# Shaping a nanobody against a bacterial tyrosine phosphatase

A tryptophan, bearing the largest of the standard side chains, sits in a loop of our target, a protein tyrosine phosphatase from Flavobacteriaceae (possibly a single domain of it). The site around it mixes helices with loops, and hydrophobic residues with charged ones.

Target sequence: MSEQPSKKEFYRLEDFGIKTILNFRRLKDDAKKAKGTQLQLEHLPLKAAEINEKDIITGLQIINTAQKPILIHCWHGSDRTGVMTAAYRIVFENWSKEDAIKEFRRPEFGYHEKWYPNLVDLLNDLDVTKIRDELGL

Our binder is a nanobody of 116 residues, whose three variable loops are called CDR1, CDR2 and CDR3.

Starting sequence: EVQLVESGGGLVQAGGSLRLFCAASGFTLSKYPTAWLRQAPGKRREWVALIDTYGITYYADSVKDRFTISRDNAKNTVSLQMNSLKPEDTAIYFCAREAEGEPILWGQGTQVTVSS

Co-folded model of the target and the binder:
């Protein structure tokens, strides 16, 4: 429901142990709200209908190199978070594309497949070897 | 009412293993990020492991490859498998849940003691 985290939310996430937050929205200046925390804010603006393999590589590189724990917070929208999580499963956890897509499609994750069928096509079309090479894996 | 209860702590020799459990009541664990943190005597509480709502896991460098966090949605529990334990792993271990708009929910903790 909330489009932007409050200052309280940033302090709570820091207290929980989060080091990095990855946000897929076009940003307002959240740096002011996070001022006073040690949180690193990583921003990768994505539109669910337009996500491509380069966006996946960029997102996975952020996850790979960021201080952990990194949180991809649900206030980013479920379609974008879900497809990136599926890519993470495939590339870092060696899940089959079939298993990752099955998870992405689980109703509790809120993927709007009717509106964004391109995201499953993207996952099926990922060149996993190329992606791992670009990430130094 | 919402509650987290840790269990599984105890005394173990260095090199041994323990499995900690965190049982939730009053809410569904899988809807929230859950973490294990620990506090050794005289030290600040430090983060150990985290599992997010999608099931992605993260570990502190000091425990990576030795500890595994996992979630059992059917039992509404999160566990921490701790292998190759060292004396420096001695601490009270807490599970915690983060939820938007609410204070962090903490368990009461379970003691882990690793003897040399």
């Amino acid at each position: 429901m909330s489009e932007q985290p409050s200052k309280k939310e940033f302090y709570r996430l820091e207290d929980f142990g989060i080091k990095t937050i990855l946000n897929f929205r076009r940003l307002k200046d959240d740096a002011k709200k996070a001022k006073g925390t040690q949180l690193q804010l990583e921003h990768l603006p994505l539109k669910a209908a337009e996500i491509n393999e380069k966006d996946i590589i960029t997102g996975l590189q952020i996850i790979n190199t960021a201080q952990k724990p990194i949180l991809i917070h649900c206030w980013h929208g479920s379609d974008r978070t879900g497809v990136m999580t599926a890519a993470y499963r495939i590339v870092f956890e060696n899940w089959s594309k079939e298993d990752a897509i099955k998870e992405f499609r689980r109703p509790e994750f809120g993927y709007h497949e009717k509106w964004y069928p391109n995201l499953v096509d993207l996952l099926n079309d990922l060149d996993v070897t190329k992606i791992r090479d670009e990430l130094g894996l | 009412e919402v509650q987290l209860v840790e269990s599984g702590g105890g005394l173990v020799q260095a090199g041994g293993s323990l499995r900690l459990f965190c049982a939730a009541s009053g809410f569904t664990l899988s809807k929230y990020p859950t973490a294990w943190l620990r506090q050794a005597p005289g030290k600040r509480r430090e983060w150990v492991a985290l599992i997010d709502t999608y099931g992605i896991t993260y570990y502190a460098d000091s425990v990576k490859d030795r500890f595994t966090i996992s979630r059992d949605n059917a039992k509404n529990t999160v566990s921490l498998q701790m292998n190759s334990l060292k004396p420096e792993d001695t601490a009270i271990y807490f599970c915690a849940r983060e939820a938007e708009g609410e204070p962090i929910l903490w368990g009461q903790g379970t003691q882990v003691t690793v003897s040399s």

Every structure and outcome here comes from computation, not measurement. Residues are numbered sequentially along each chain, not by an antibody scheme. Each step changes the baseline, meaning the best design so far. We begin with a nanobody that the model cannot place reliably on the target.

## Step 1: Y58S and G101D

What happens if the binder takes Y58S in CDR2 together with G101D in CDR3?

Prediction: The pair impairs binding. One change removes an aromatic ring and the other puts a charge where a flexible glycine stood. Neither design has a reliable pose, so contacts offer no explanation, and we cannot divide the blame.

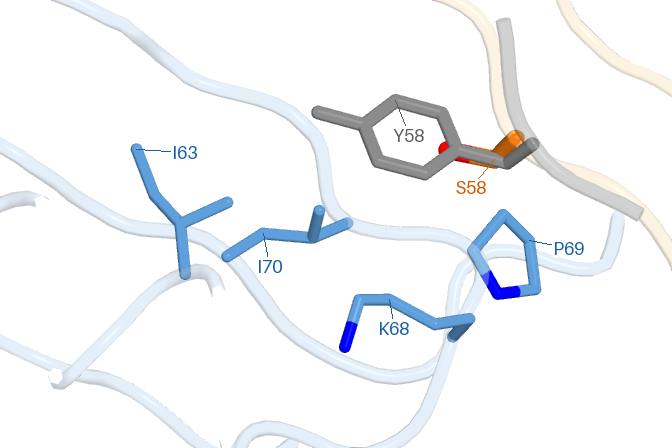
Y58S beside target I63, K68, P69 and I70, with the old side chain gray, the new one orange and the target's residues blue. In every panel, a dashed line is a polar contact in that particular model; a bond that most other predictions lack is treated as absent in the text.

## Step 2: L50K

How does the binder fare with a positive charge in CDR2, through L50K?

Prediction: Affinity is lower. Lysine is costly to bury where leucine is not, but with the placement still uncertain, we cannot say whether that is the cause. The starting design remains the baseline.

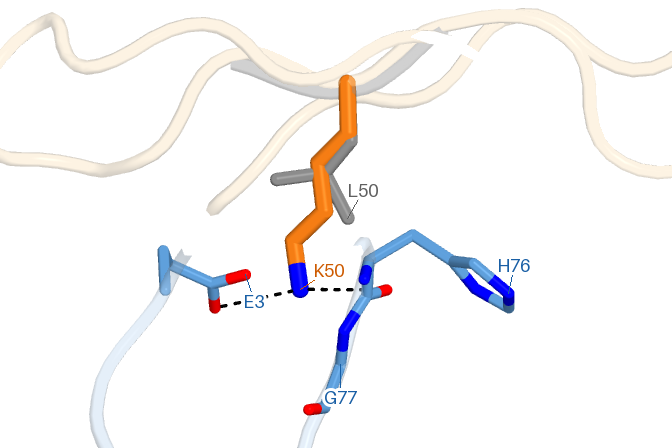
L50K with target E3, H76 and G77, the old binder laid onto the new pose.

## Step 3: D52E

D52E lengthens an acidic CDR2 side chain by one carbon. What does that do?

Prediction: The modelled interface improves. A credible pose now appears, with E52 grazing the target loop at I70, L71 and I72. The charge is unchanged, so extra reach may be what matters, though such light contacts hardly explain the result. E52 joins the baseline.

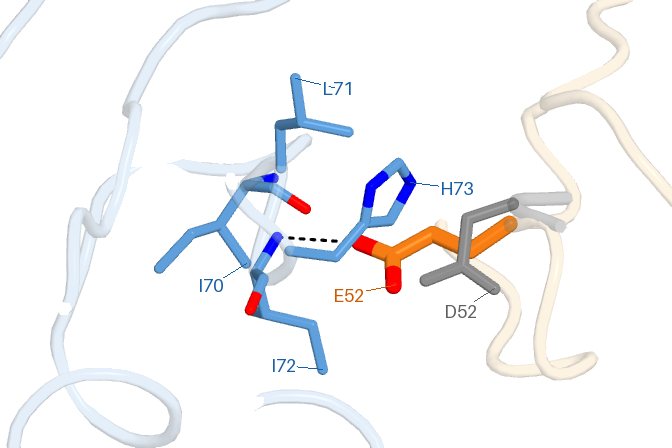
D52E next to target I70, L71, I72 and H73.

## Step 4: Y58R

What follows from Y58R, which trades a CDR2 ring for a long, charged chain?

Prediction: The change greatly destabilizes the complex. Y58 rests against target K68, P69 and I70, whereas with arginine the pose becomes unreliable. A flat ring probably suits that surface better, and a positive charge beside K68 may be repelled.

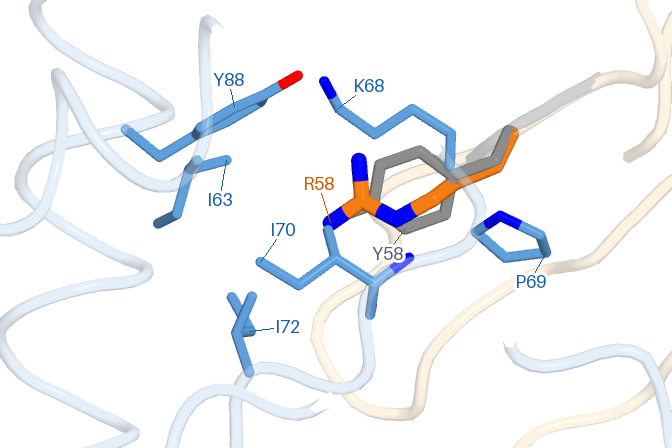
Y58R near target K68, P69 and I70, the variant laid onto the earlier design's pose.

## Step 5: Y54R

And the same exchange elsewhere in CDR2, Y54R?

Prediction: Affinity is much lower. Y54 lies against target T81 and F109, with a backbone hydrogen bond to R89. The variant has no dependable pose, plausibly because it gives up aromatic packing and brings a positive charge toward the target's arginine.

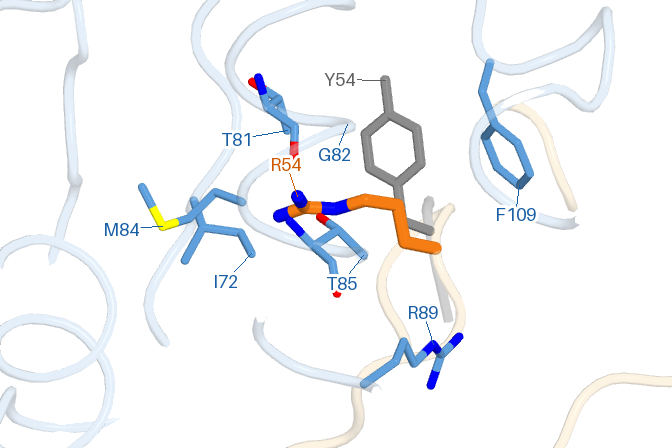
Y54R near target T81, R89 and F109, the variant laid onto the earlier design's pose.

## Step 6: R97L

What if R97L replaces a charge in CDR3 with a hydrophobic side chain?

Prediction: The change is damaging. R97 only brushes target F16, yet without it the model no longer settles on a pose. The contacts do not account for this; perhaps the arginine supports the shape of its own loop.

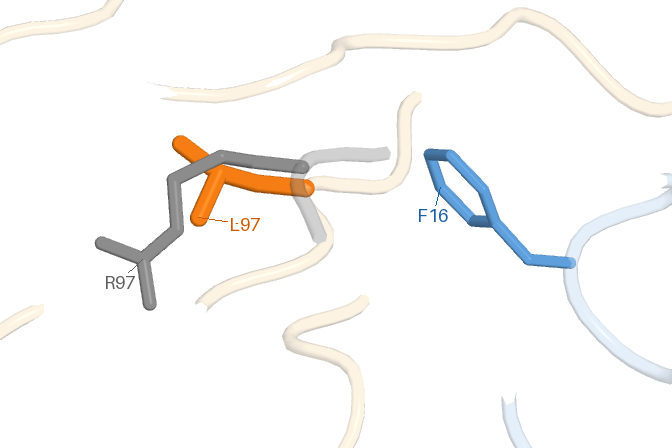
R97L beside target F16.

## Step 7: E52D and I104V

How does the binder respond to two shortened side chains, E52D in CDR2 and I104V in CDR3?

Prediction: The modelled interface deteriorates sharply. In the baseline, E52 skims target I70 through I72, and I104 leans on R12 and F16. The variant cannot be placed with confidence. Undoing step 3 could alone explain that, so we learn little about valine at 104.

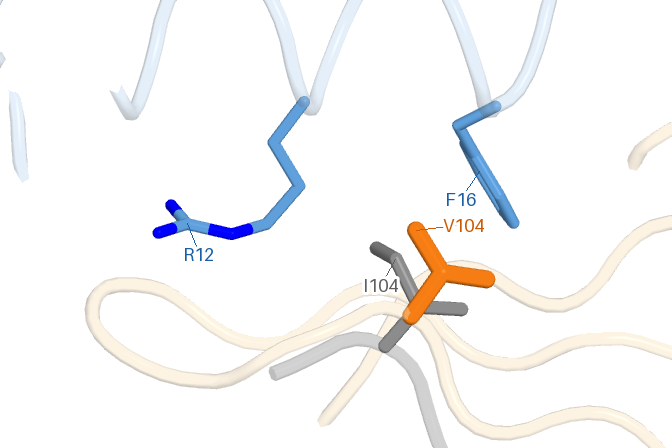
I104V with target R12 and F16.

## Step 8: E98Y and E100P

Two CDR3 glutamates are replaced at once, by E98Y and E100P. What is the result?

Prediction: The pair greatly stabilizes the complex. E98 forms a salt bridge with target R12 and contacts L13 and F16, but sits close to the like-charged E9, which E100 also touches. Y98 gives up the salt bridge, hydrogen-bonds to E9 and packs against E9, L13 and F16. P100 meets the target's tryptophan, W75, and the binder's framework residue W47 gains contact with target G17.

Relief of charge repulsion and added ring packing are both likely contributors, though we cannot apportion the gain between the changes. Both enter the baseline.

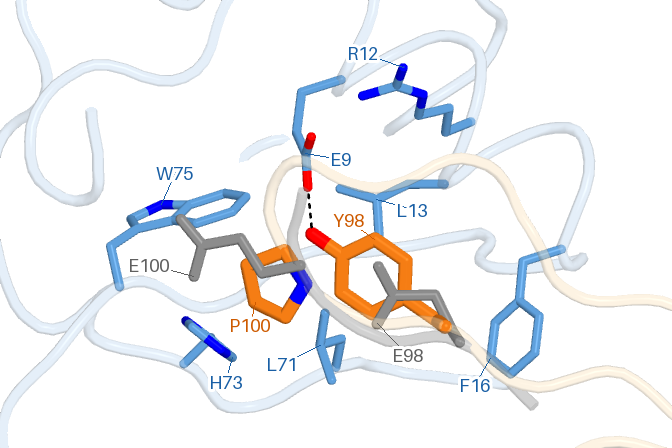
E98Y and E100P among target E9, R12, L13, F16 and W75.

## Step 9: A96W and E102I

What does more hydrophobic bulk in CDR3, from A96W and E102I, do?

Prediction: Binding is severely impaired. A96 touches target F16, and W96 reaches L13 as well. E102 has a backbone hydrogen bond to R12, while I102 merely grazes E9.

The rest of the binder shifts too. P33 moves from target F16 to L71, L37 meets F16, and Y54 hydrogen-bonds to the backbone of S78, but L50 loses P69 and Y98 loses its bond to E9. The tryptophan may be crowding the interface, although this pair cannot establish that.

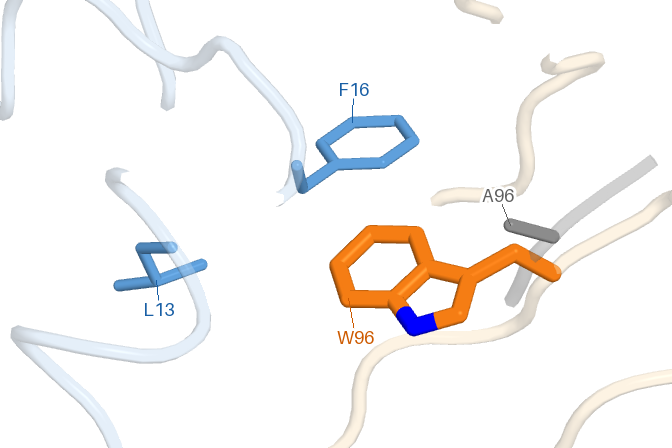
A96W beside target L13 and F16.

## Step 10: E102I

What about E102I by itself?

Prediction: Affinity is again far lower. The backbone hydrogen bond to target R12 survives, and binder I104 even gains contact with D15, so the contacts leave the loss unexplained. The glutamate may offer favorable charge near R12 or help the loop hold its shape. Since this change is so costly alone, we cannot pin step 9 on A96W.

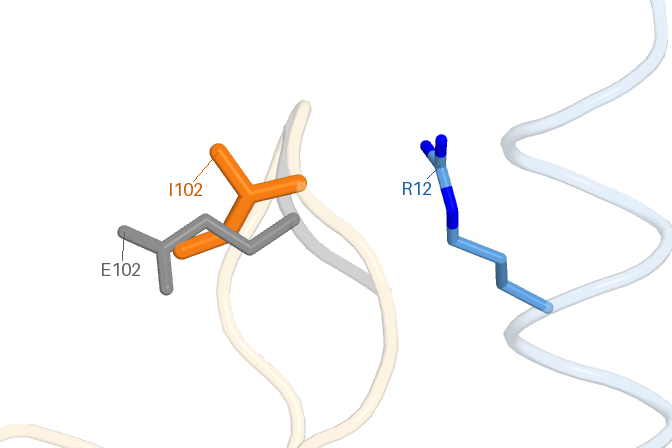
E102I next to target R12.

## Step 11: I56T

How does a smaller, polar residue serve in CDR2, as in I56T?

Prediction: The change destabilizes the complex. I56 nestles against target T85 and Y88; threonine exchanges that packing for a hydrogen bond to R89. The polar bond apparently does not repay the lost hydrophobic contact.

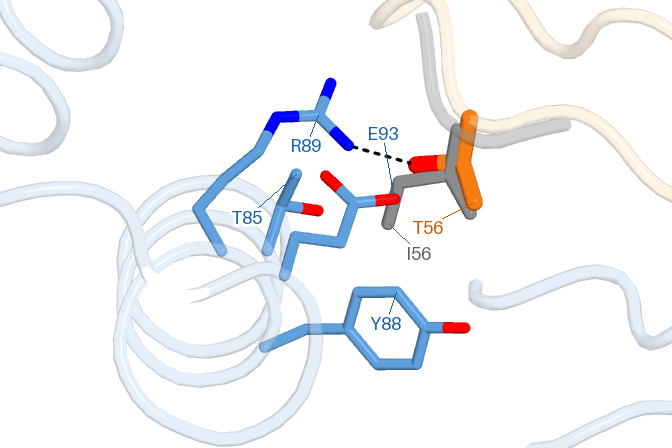
I56T with target T85, Y88 and R89.

## Step 12: I56M

And a longer hydrophobic residue at that position, I56M?

Prediction: Binding is impaired here too. M56 keeps contact with target T85 and Y88 and adds I72, so touching more residues is not enough. Together, the two variants suggest a preference for isoleucine's nonpolar, branched shape, with methionine perhaps paying for its flexibility. I56 stays.

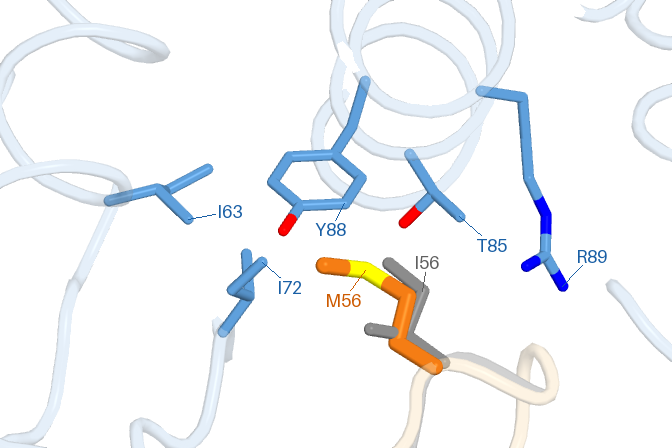
I56M with target I72, T85 and Y88.

## Step 13: P103Y

What comes of exchanging a CDR3 proline for an aromatic residue, P103Y?

Prediction: The modelled interface deteriorates. Both residues make only glancing contact with target R12, which explains nothing. Proline restricts the backbone, so its value may lie in holding the loop steady.

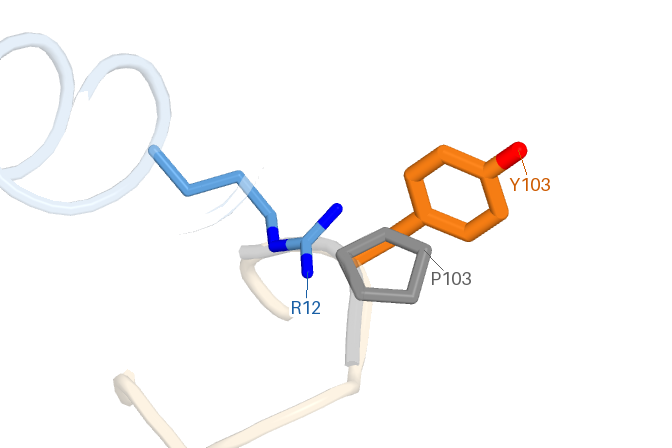
P103Y beside target R12.

## Step 14: Y58F

Y58F removes a single hydroxyl from CDR2. How does that play out?

Prediction: The change is advantageous. F58 still packs against target K68 and I70, though no longer P69. Binder P33 and E52 now press on L71, and E52 hydrogen-bonds to the backbone of I72. Meanwhile W47 loses target G17, and Y54 loses its backbone bond to R89.

Set beside the serine and arginine variants, this suggests that the ring matters and that dropping the hydroxyl lets CDR2 settle better. F58 is carried forward.

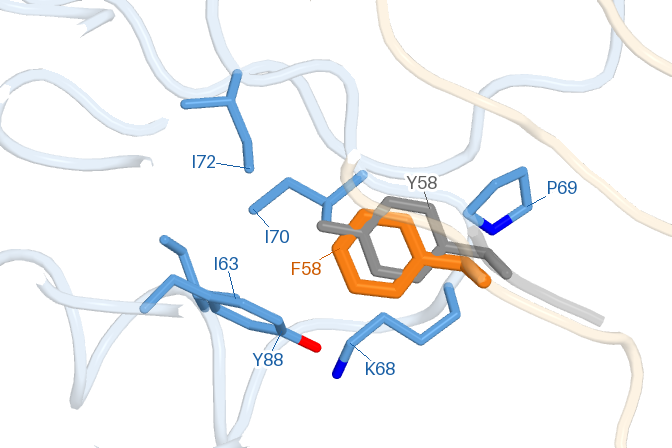
Y58F against target K68, P69 and I70.

## Step 15: Y98F and P103V

What if a hydroxyl is removed in CDR3, by Y98F, along with P103V?

Prediction: The pair is highly damaging. Y98 hydrogen-bonds to target E9 and packs against E9, L13, F16 and now L71. F98 keeps L13 and F16 and adds I18, but loses E9 and L71. V103, like the proline, scarcely reaches R12.

Binder L37 gains target F16, while P33 and L50 lose it, and L50 also leaves P69. The missing hydrogen bond and a looser loop could each contribute, and we cannot separate them.

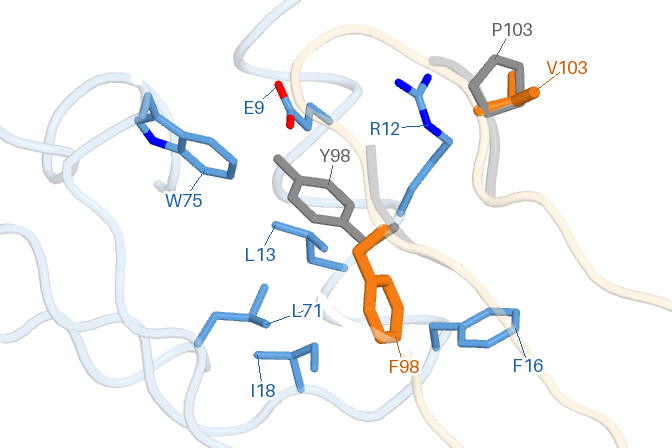
Y98F and P103V among target E9, R12, L13, F16 and L71.

## Step 16: A99K

What does a positive charge in CDR3, introduced by A99K, bring?

Prediction: The change is tolerated, with affinity about the same. Lysine, like alanine, only skirts target E9 and forms no salt bridge, so it probably faces solvent. Binder G101 gains a backbone hydrogen bond to R12 without evident benefit. The baseline keeps A99.

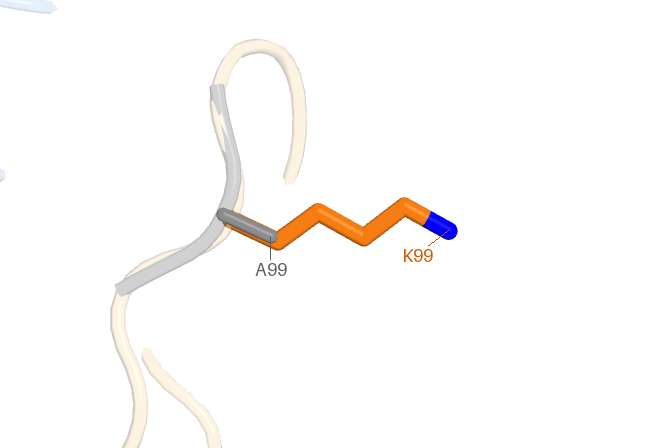
A99K, with no target residue close enough to be drawn.

## Step 17: Y98T

Y98T offers a hydroxyl on a much shorter CDR3 side chain. How does it compare?

Prediction: Affinity is lower. T98 retains target L13 and F16 but loses L71 and all contact with E9. Binder P33 also loses F16, while I104 gains D15. Tyrosine seems to supply both the packing surface and the length to carry a hydroxyl to E9.

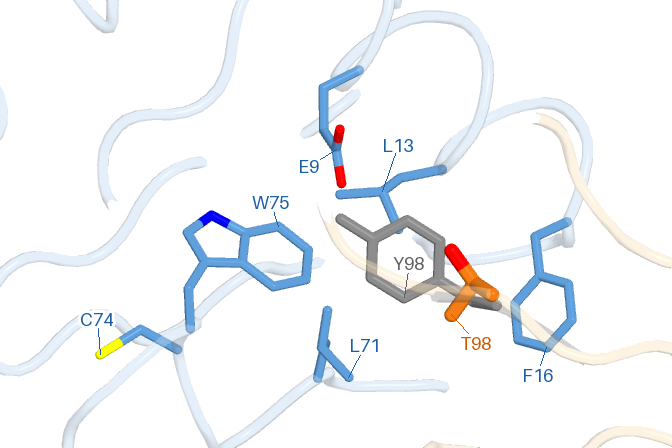
Y98T with target E9, L13, F16 and L71.

## What this target wants from a binder

The best design is the one from step 14, carrying D52E, Y58F, E98Y and E100P. Its predicted affinity is much higher than at the start, and its interface is modelled with confidence.

Final sequence: EVQLVESGGGLVQAGGSLRLFCAASGFTLSKYPTAWLRQAPGKRREWVALIETYGITFYADSVKDRFTISRDNAKNTVSLQMNSLKPEDTAIYFCARYAPGEPILWGQGTQVTVSS

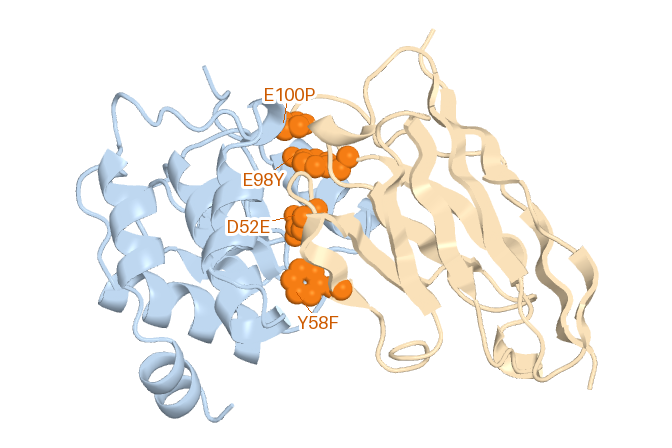
The whole final complex, with the target pale blue, the binder pale orange and the side chains that differ from the start as orange spheres.

The predictions favor nonpolar cover for target F16, supplied by binder P33, A35, L50, A96, Y98 and I104. At position 98 they favor tyrosine, which also hydrogen-bonds to target E9, as does the backbone of G101. Next to that glycine, P100 rests on target W75.

Along the target loop from K68 to I72, the preferred residues are phenylalanine at 58 and a glutamate at 52 long enough to reach the backbone, with W47 packing alongside. Against target T81, T85, Y88 and F109, the model favors aromatic Y54 and branched, hydrophobic I56.

The predictions argue against positive charges at binder positions 50, 54 and 58, and probably against crowding glutamates around target E9. They also discourage replacing R97, E102 or P103, which appear to matter more than their sparse contacts suggest. An extra contact or hydrogen bond is, by itself, no assurance of better predicted binding.